# Fitting a nanobody to a bacterial GIY-YIG nuclease family protein

A leucine sits in the tail of this bacterial GIY-YIG nuclease family protein, amid a run of charged loop residues. It offers a binder both a hydrophobic side chain and a backbone open to hydrogen bonding.

Target sequence: MRTCYVYILSSQTRTLYVGVTSDLSRRMAEHRAKIGSRFAAKYNVTRLVHVESFDSISEAIIREKQIKGWRRSKKLALIRMHNPRWRDLADEP

Starting nanobody: QVQLQESGGGTVQPGGSLKLSCSAAPERTSRLYTEGWFRQAPGQEREFVAGINVLVGKTYYADSVKGRFTISRDNAMNAVYLQMNSVKAEDTAVYYCAAKNNPLRLRIPEEYDYWGQGTQVTVSS

The two are predicted to dock like this:
């Protein structure tokens, strides 16, 4: 089974981007090179602040759509639950 | 829930090489985001050796082993390796693999939830 990820990126000012991928390393490289999302490129949204893993792409897509539909305050609350210091999960702590 | 098992330990001459392996069960442990190697010599604290952020594949090393040791992961085998080259007497220790579901603070042994039993590495002439 291929692991799939739902993730949230943040800019310095906490502009948020929600995505889904089966290859998080590649997708993060694309975001940081400012390709694959005009929104993320425009607002420099590159800090990985939240990750959830799934064993199926179908479950990941459902979760991604759920999170995308939330108001900003609920997205922020989700992130704060496990990453209150807003650290980049792709970097060494 | 997660069981880690080290193998590959033994005796090696100074300047020699040894490869440690760590397997995890159950094999579908997709929520482990950090895997690492620690070591402990008698009378010493357990110290970080190498770690990998599984989410993005980044690797990290203690200064004492940089350039000599390499951590790698085989996703198909769900296995983590530590290639030890140019070994020194001070590398003598019990080596432990460890894992956790948080990609942060990978150098801190107290942050790890799952530990192997350890495998002895002895560097002697």
């Amino acid at each position: 089974m291929r692991t799939c990820y739902v993730y949230i990126l943040s800019s310095q000012t906490r502009t948020l981007y929600v995505g889904v991928t089966s290859d998080l390393s590649r997708r993060m490289a694309e975001h940081r090179a400012k390709i694959g999302s005009r929104f993320a490129a425009k607002y420099n949204v590159t800090r990985l602040v939240h990750v959830e893993s799934f064993d199926s792409i179908s479950e990941a897509i459902i979760r991604e759509k759920q999170i995308k539909g939330w108001r900003r305050s609920k997205k922020l609350a989700l992130i704060r639950m496990h990453n209150p210091r807003w650290r980049d999960l792709a970097d060494e702590p | 829930q997660v069981q880690l098992q080290e193998s590959g330990g033994g005796t090696v001459q100074p300047g020699g090489s040894l490869k440690l392996s760590c397997s995890a069960a159950p094999e579908r442990t997709s929520r482990l985001y950090t895997e690492g190697w620690f070591r402990q010599a008698p009378g010493q604290e357990r110290e970080f050796v190498a770690g990998i952020n599984v989410l993005v594949g980044k690797t990290y090393y203690a200064d004492s082993v940089k350039g000599r040791f390499t951590i790698s992961r085989d996703n198909a085998m769900n296995a983590v390796y530590l290639q030890m080259n140019s070994v020194k007497a001070e590398d003598t220790a019990v080596y432990y693999c460890a894992a956790k579901n948080n990609p942060l603070r990978l150098r801190i042994p107290e942050e790890y939830d799952y530990w192997g039993q350890g495998t002895q590495v002895t560097v002697s002439s």

That leucine is the target's L89, and the site extends from its loop to strand residues Y5, V51 and S53 and helix residues L24 and S25. All structures and binding changes here are calculated, and only experiments could verify them.

Numbering is sequential along each chain, with no antibody scheme. Mutations are always in the nanobody, and each mutant is built on and compared with the current lead, initially the starting design.

## L104->V and R105->M

In CDR3, L104 rests against the target's R87, L89 and P93, while R105 lies near the like-charged R87. What comes of shortening the leucine and removing the charge?

The mutant is predicted to bind far worse, and the model cannot place it reliably. Valine's shorter reach may cost more than any relief from repulsion.

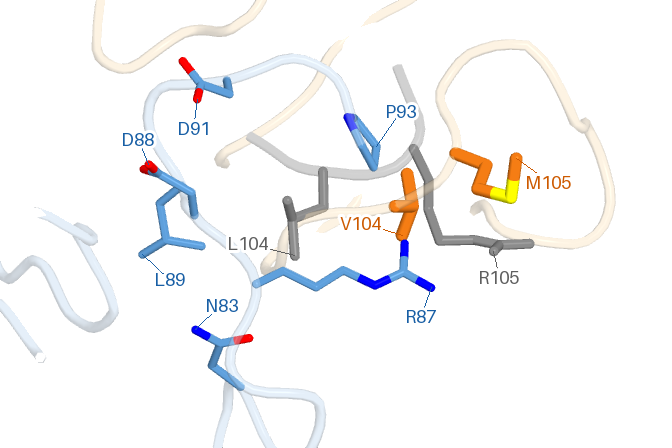
L104->V and R105->M near target R87, L89 and P93, with old side chains gray, new ones orange and target residues blue. Dashes in these pictures mark polar contacts in a single prediction; the text goes by what most predictions agree on, which may be fewer bonds.

## L55->I, Y60->S and P103->I

In CDR2, L55 nestles among the target's Y5, L24 and V51, and Y60 lies along target E92, hydrogen bonding to its backbone. CDR3's P103 meets target L89. How does reshaping all three turn out?

Computed binding drops steeply, with no dependable pose. Altered branching, a lost aromatic ring or a loosened CDR3 could each be responsible.

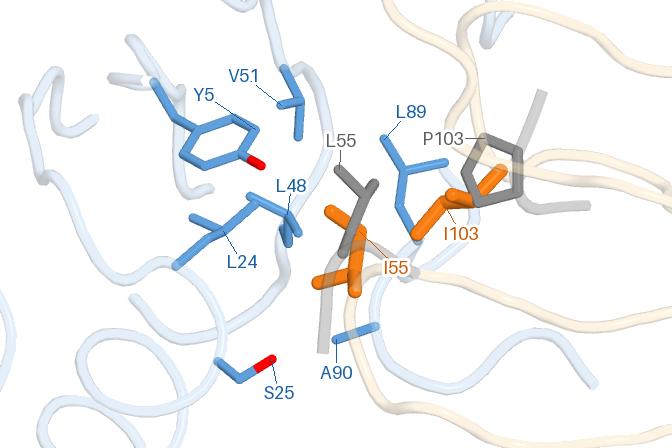
L55->I and P103->I with target Y5, L24, V51 and L89.

## N53->Q and Y60->F

The nanobody's N53, in CDR2, hydrogen bonds to the backbone of target L89, as Y60 does to that of E92. What do two conservative swaps do?

Predicted affinity decreases sharply, and the placement becomes uncertain. Glutamine is longer and phenylalanine lacks the hydroxyl, so either backbone bond may suffer.

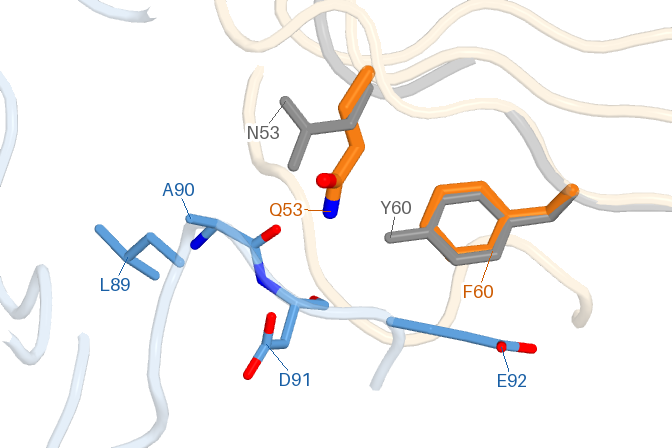
N53->Q and Y60->F, overlaid on the earlier design's pose, near target L89 and E92.

## S30->Y and Y33->H

In CDR1, S30 hydrogen bonds to the target's D55, and Y33 to its S53. What happens when one position grows and the other shrinks?

This mutant comes out ahead in the prediction and becomes the current lead. Y30 gives up the bond to D55 but spreads over target T3, S53, F54 and D55. H33 keeps the S53 bond and also leans on target V51. Broader packing probably helps, though the credit cannot be divided.

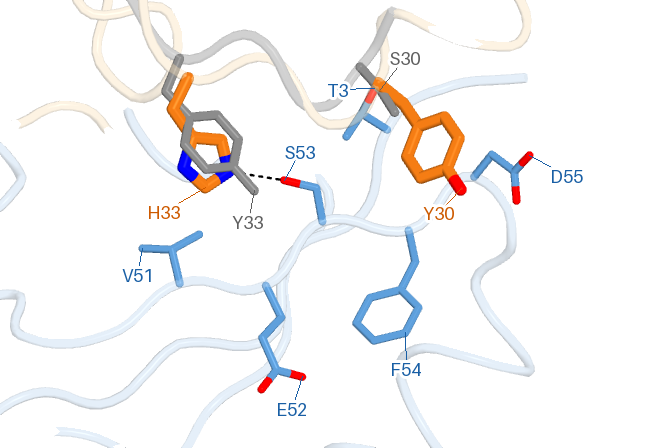
S30->Y and Y33->H beside target T3, V51, S53, F54 and D55.

## K100->A and N102->S

In CDR3, K100 has no lasting contact with the target, and N102 only grazes target H82. Does trimming them matter?

By the model, the mutant is much less likely to bind, and no clear pose emerges. The contacts do not explain this; an effect on loop shape is possible.

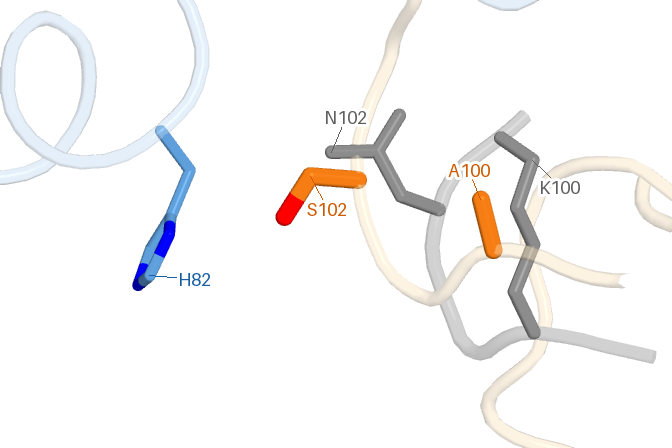
K100->A and N102->S near target H82.

## H33->Q, E35->M and R105->G

H33 engages the target's V51 and S53. E35, also in CDR1, makes no stable contact, and R105 now just brushes target P93. How does this trio fare?

It falls far behind in the prediction, without a trustworthy pose. Only H33 had substantial contacts to lose, making its replacement the likeliest cause.

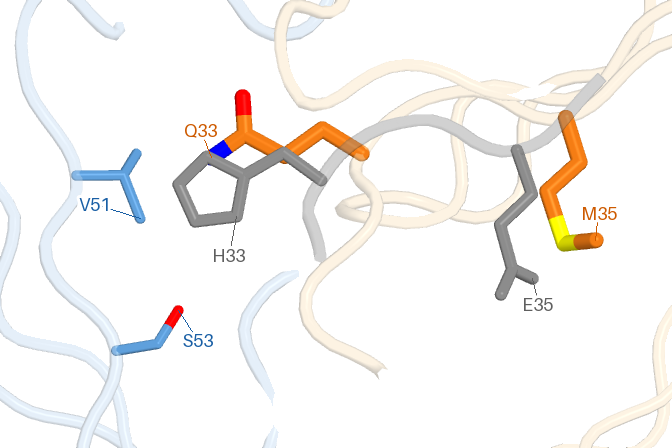
H33->Q and E35->M with target V51 and S53.

## Y60->I, P103->H and R105->L

In the current lead, Y60 lies against target P93, P103 against L89, and R105 at the fringe of P93. What follows from two aliphatic side chains and a histidine?

Predicted binding is much weaker, and the model settles on no arrangement. Losing tyrosine's flat face or proline's rigidity may disturb the fit to the target's tail.

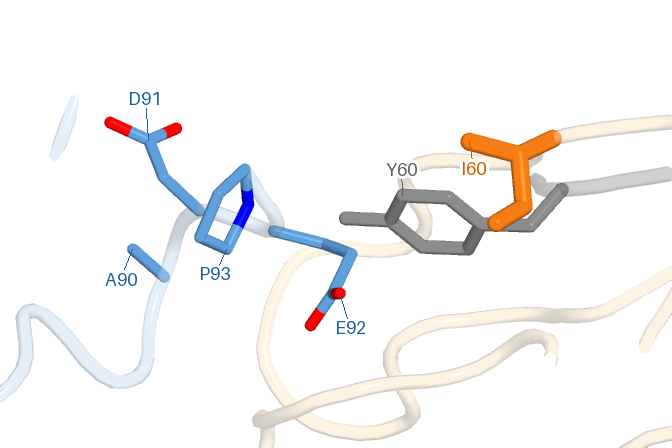
Y60->I beside target residues A90 through P93.

## N53->W and L104->W

N53 bonds to the backbone of target L89, while L104 covers target R87 and L89. What does a tryptophan at each position bring?

Computed binding goes down heavily, leaving the pose in doubt. Such large rings may crowd the target's loop, and one displaces a hydrogen-bonding amide.

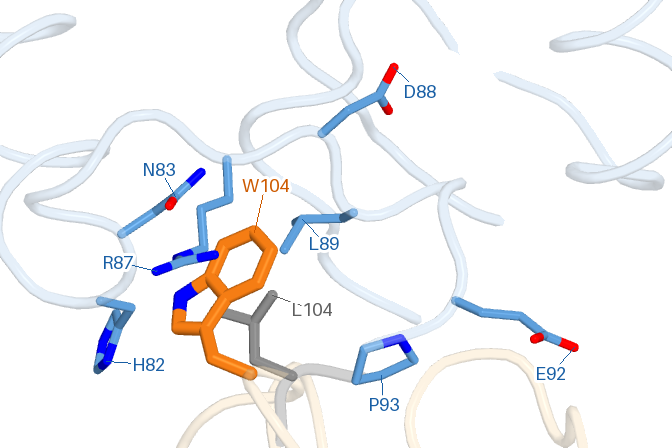
L104->W near target R87, L89 and P93.

## N101->T and N102->S

CDR3's N101 has no regular partner on the target, and N102 skims target H82. What is the effect of two small hydroxyl side chains?

Predicted affinity is essentially unchanged, so the current lead stays. Neither new residue holds a contact. Serine's tolerance here suggests that K100->A caused the earlier loss with N102->S.

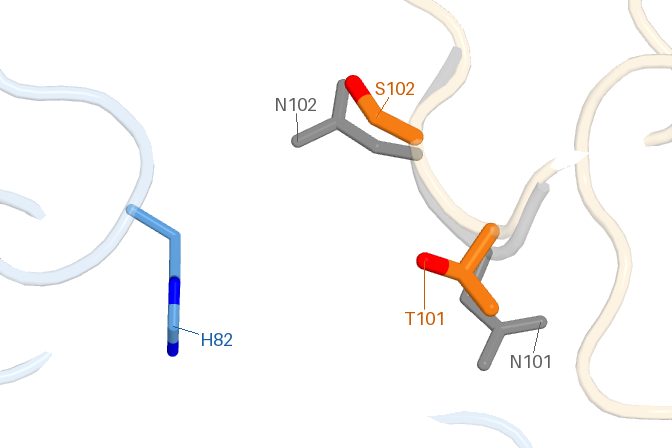
N101->T and N102->S near target H82.

## Y30->S and H33->T

Y30 spans the target's T3, S53, F54 and D55, and H33 meets its V51 and S53. How do small polar residues compare with these rings?

The mutant is predicted to bind much worse and cannot be positioned with confidence. Both replacements can hydrogen bond, but probably cover too little surface.

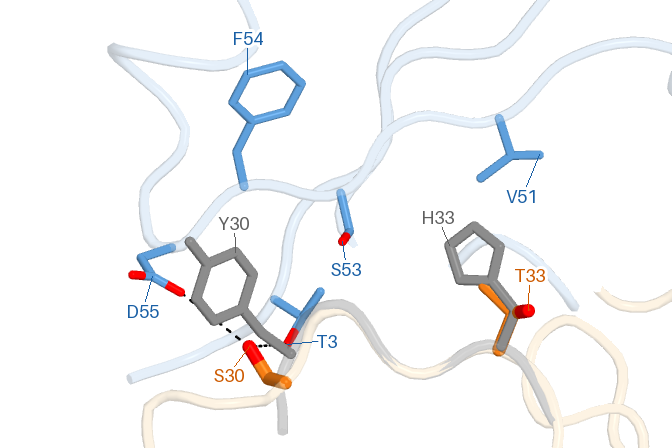
Y30->S and H33->T with target T3, V51, S53, F54 and D55.

## H33->V and L55->M

H33 and L55 share the target's V51, with H33 also bonding to S53 and L55 reaching Y5 and L24. What do valine and methionine make of this patch?

The model rates binding far less likely and offers no firm pose. Valine's side chain cannot bond to S53, and flexible methionine may fit less snugly than leucine.

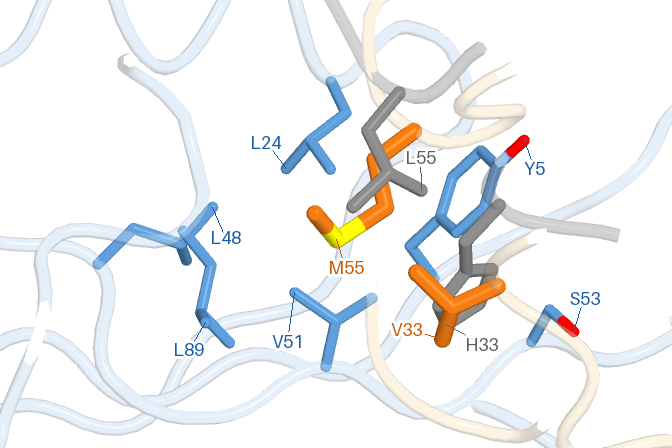
H33->V and L55->M among target Y5, L24, V51 and S53.

## T34->A and N102->S

CDR1's T34 has no persistent target contact, and N102 sits at the edge of target H82. Where does making both smaller lead?

Predicted affinity increases, and both mutations join the current lead. Neither A34 nor S102 steadily touches the target, so contacts give no explanation. Since N102->S appeared in a neutral pair, an indirect effect of A34 is plausible but unproven.

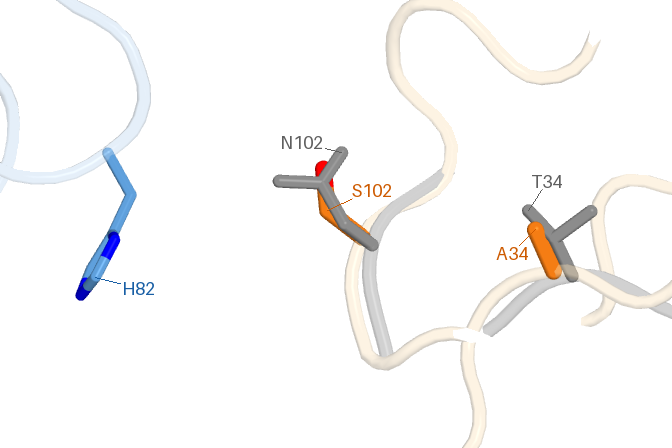
T34->A and N102->S near target H82.

## Y30->H and V56->E

Y30 covers its patch around target F54, and its backbone now bonds to target S53. CDR2's V56 touches target A90. What about a smaller ring and an added charge?

The pair comes out far behind in the prediction, its pose unresolved. Histidine offers less surface, and glutamate may be unwelcome beside target A90 and the acidic D91.

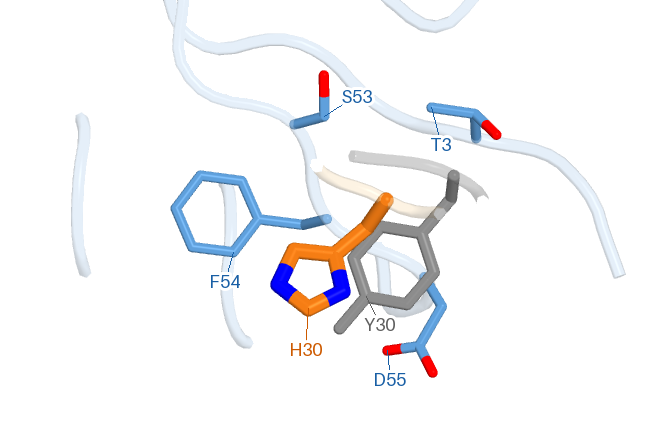
Y30->H, overlaid on the earlier design's pose, with target T3, S53, F54 and D55.

## L55->M, K58->R and P103->T

L55 occupies the target's Y5, L24 and V51 patch, CDR2's K58 lightly touches target A90 and D91, and P103 sits on target L89. How does the interface respond?

Computed binding falls a long way, despite attractive contacts. M55 keeps leucine's partners, R58 packs and forms a salt bridge with D91, and T103 bonds to the L89 backbone. The nanobody's V56 also gains target L24 and S25. These contacts do not account for the loss; greater flexibility or lost proline packing might.

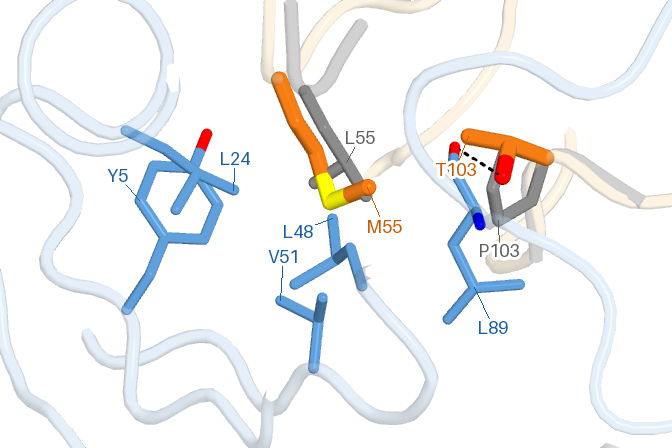
L55->M and P103->T with target Y5, L24, V51 and L89.

## N53->I and L55->F

N53 holds the backbone of target L89, and L55 fills the neighboring hydrophobic patch. What does more hydrophobic bulk in CDR2 do?

The mutant is far less likely to bind, by the model, which finds no convincing placement. Isoleucine cannot supply the side-chain hydrogen bond, and phenylalanine may be too wide.

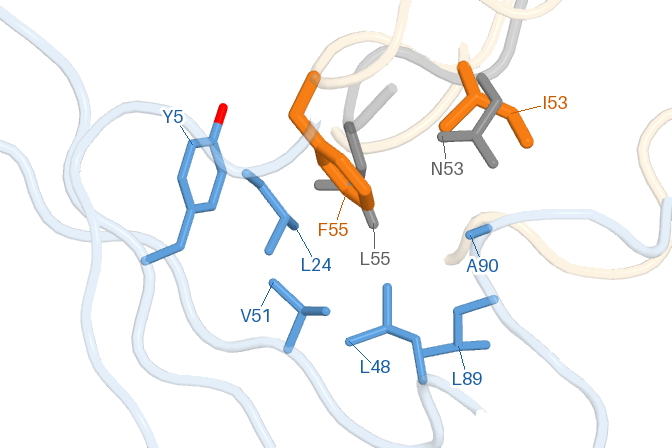
N53->I and L55->F, overlaid on the earlier design's pose, near target Y5, L24, V51 and L89.

## N53->W and L106->I

N53 bonds to target L89's backbone, while CDR3's L106 leans on target P93. How does tryptophan fare with this subtler companion?

Predicted affinity decreases greatly, and the pose is unreliable. Every mutant replacing N53 has lost heavily, suggesting that its compact amide matters, although it is never changed alone.

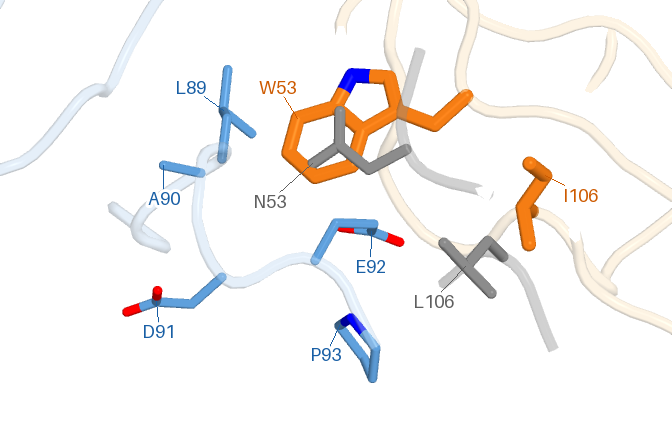
N53->W and L106->I beside target residues L89 through P93.

## K100->A and L106->I

K100 still has no steady partner on the target, whereas L106 contacts target P93. What results from changing them together?

Binding is predicted to be far worse, with no well-defined complex. Both mutants carrying K100->A behave this way, so the lysine may support CDR3 from outside the interface.

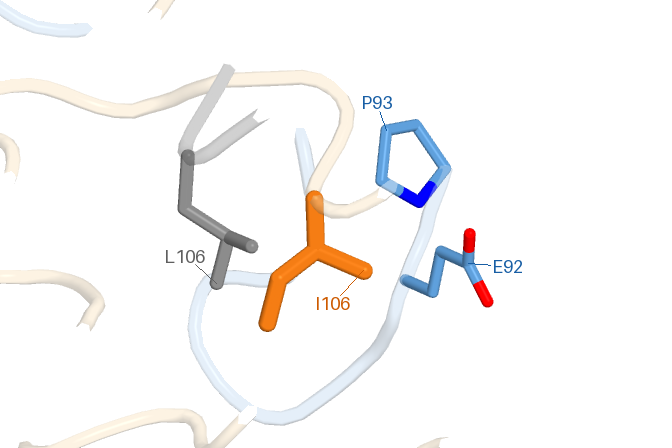
L106->I near target E92 and P93.

## Y30->R and L55->Y

Y30 lies across the target's T3, S53, F54 and D55, and L55 against its Y5, L24 and V51. How do arginine and tyrosine suit these spots?

Computed binding goes down sharply, and the model is unsure where the nanobody sits. Arginine could in principle pair with D55, but it lacks the aromatic face, while tyrosine may overfill leucine's place.

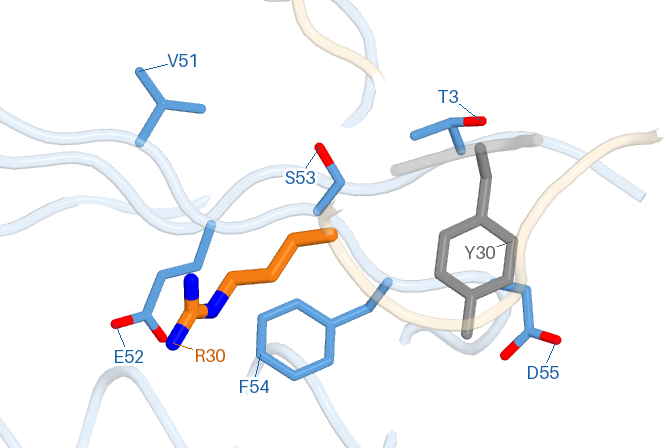
Y30->R, overlaid on the earlier design's pose, with target T3, S53, F54 and D55.

## E35->M, R105->G and L106->I

E35 has no sustained target contact, R105 glances off target P93, and L106 rests against it. What do these previously seen mutations do in combination?

The mutant is predicted to bind better and becomes the current lead. M35 and I106 hold no steady contacts, G105 only brushes target R87 and E92, and the nanobody's Y60 gains packing against E92. Glycine may let CDR3 settle differently, but no mutation is isolated. The result also shifts suspicion for their earlier losses toward H33->Q, N53->W and K100->A.

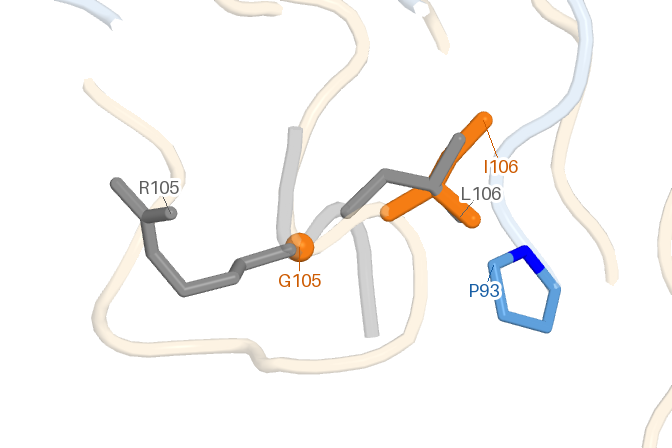
R105->G and L106->I near target P93.

## What this target wants from a binder

The best design carries S30->Y, Y33->H, T34->A, E35->M, N102->S, R105->G and L106->I. It is predicted to bind far better than the start, with a confidently modelled interface.

Final nanobody: QVQLQESGGGTVQPGGSLKLSCSAAPERTYRLHAMGWFRQAPGQEREFVAGINVLVGKTYYADSVKGRFTISRDNAMNAVYLQMNSVKAEDTAVYYCAAKNSPLGIRIPEEYDYWGQGTQVTVSS

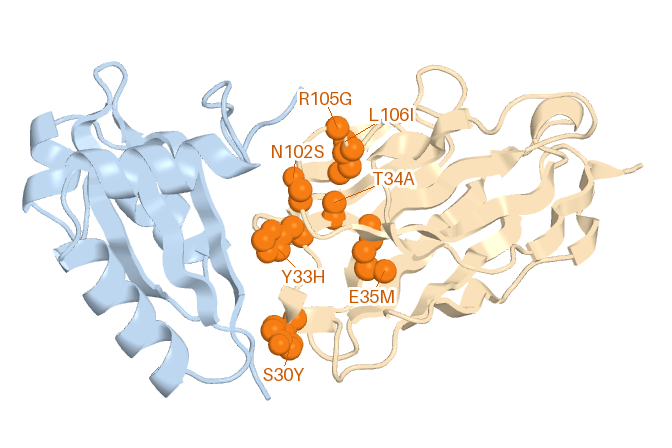
The whole final complex, with the target pale blue, the nanobody pale orange and side chains that differ from the start as orange spheres.

In CDR1, the predictions favor a broad aromatic ring, Y30, across the target's T3, S53, F54 and D55, and a compact polar ring, H33, that meets target V51 while bonding to S53. In CDR2, they favor leucine at 55 for the target's Y5, L24 and V51, with small, uncharged V56 against its S25 and A90.

Along the target's tail, the favored design pairs backbone hydrogen bonds with hydrophobic cover. The nanobody's N53 bonds to the L89 backbone, K58 and Y60 bond to that of E92, and K58 also forms a salt bridge with D91. Its Y60 lies on target E92 and P93, P103 on L89, and L104 on R87, L89 and E92.

The predictions weigh against smaller rings or non-aromatic residues at nanobody position 30, losing the ring at 33, and replacing N53, L55, Y60, P103 or L104, even with close relatives. They also disfavor K100->A, although that lysine has no steady target contact. There is more room at nanobody positions 34, 35, 101, 102, 105 and 106. Because every mutant combines mutations, each single-position preference remains an inference.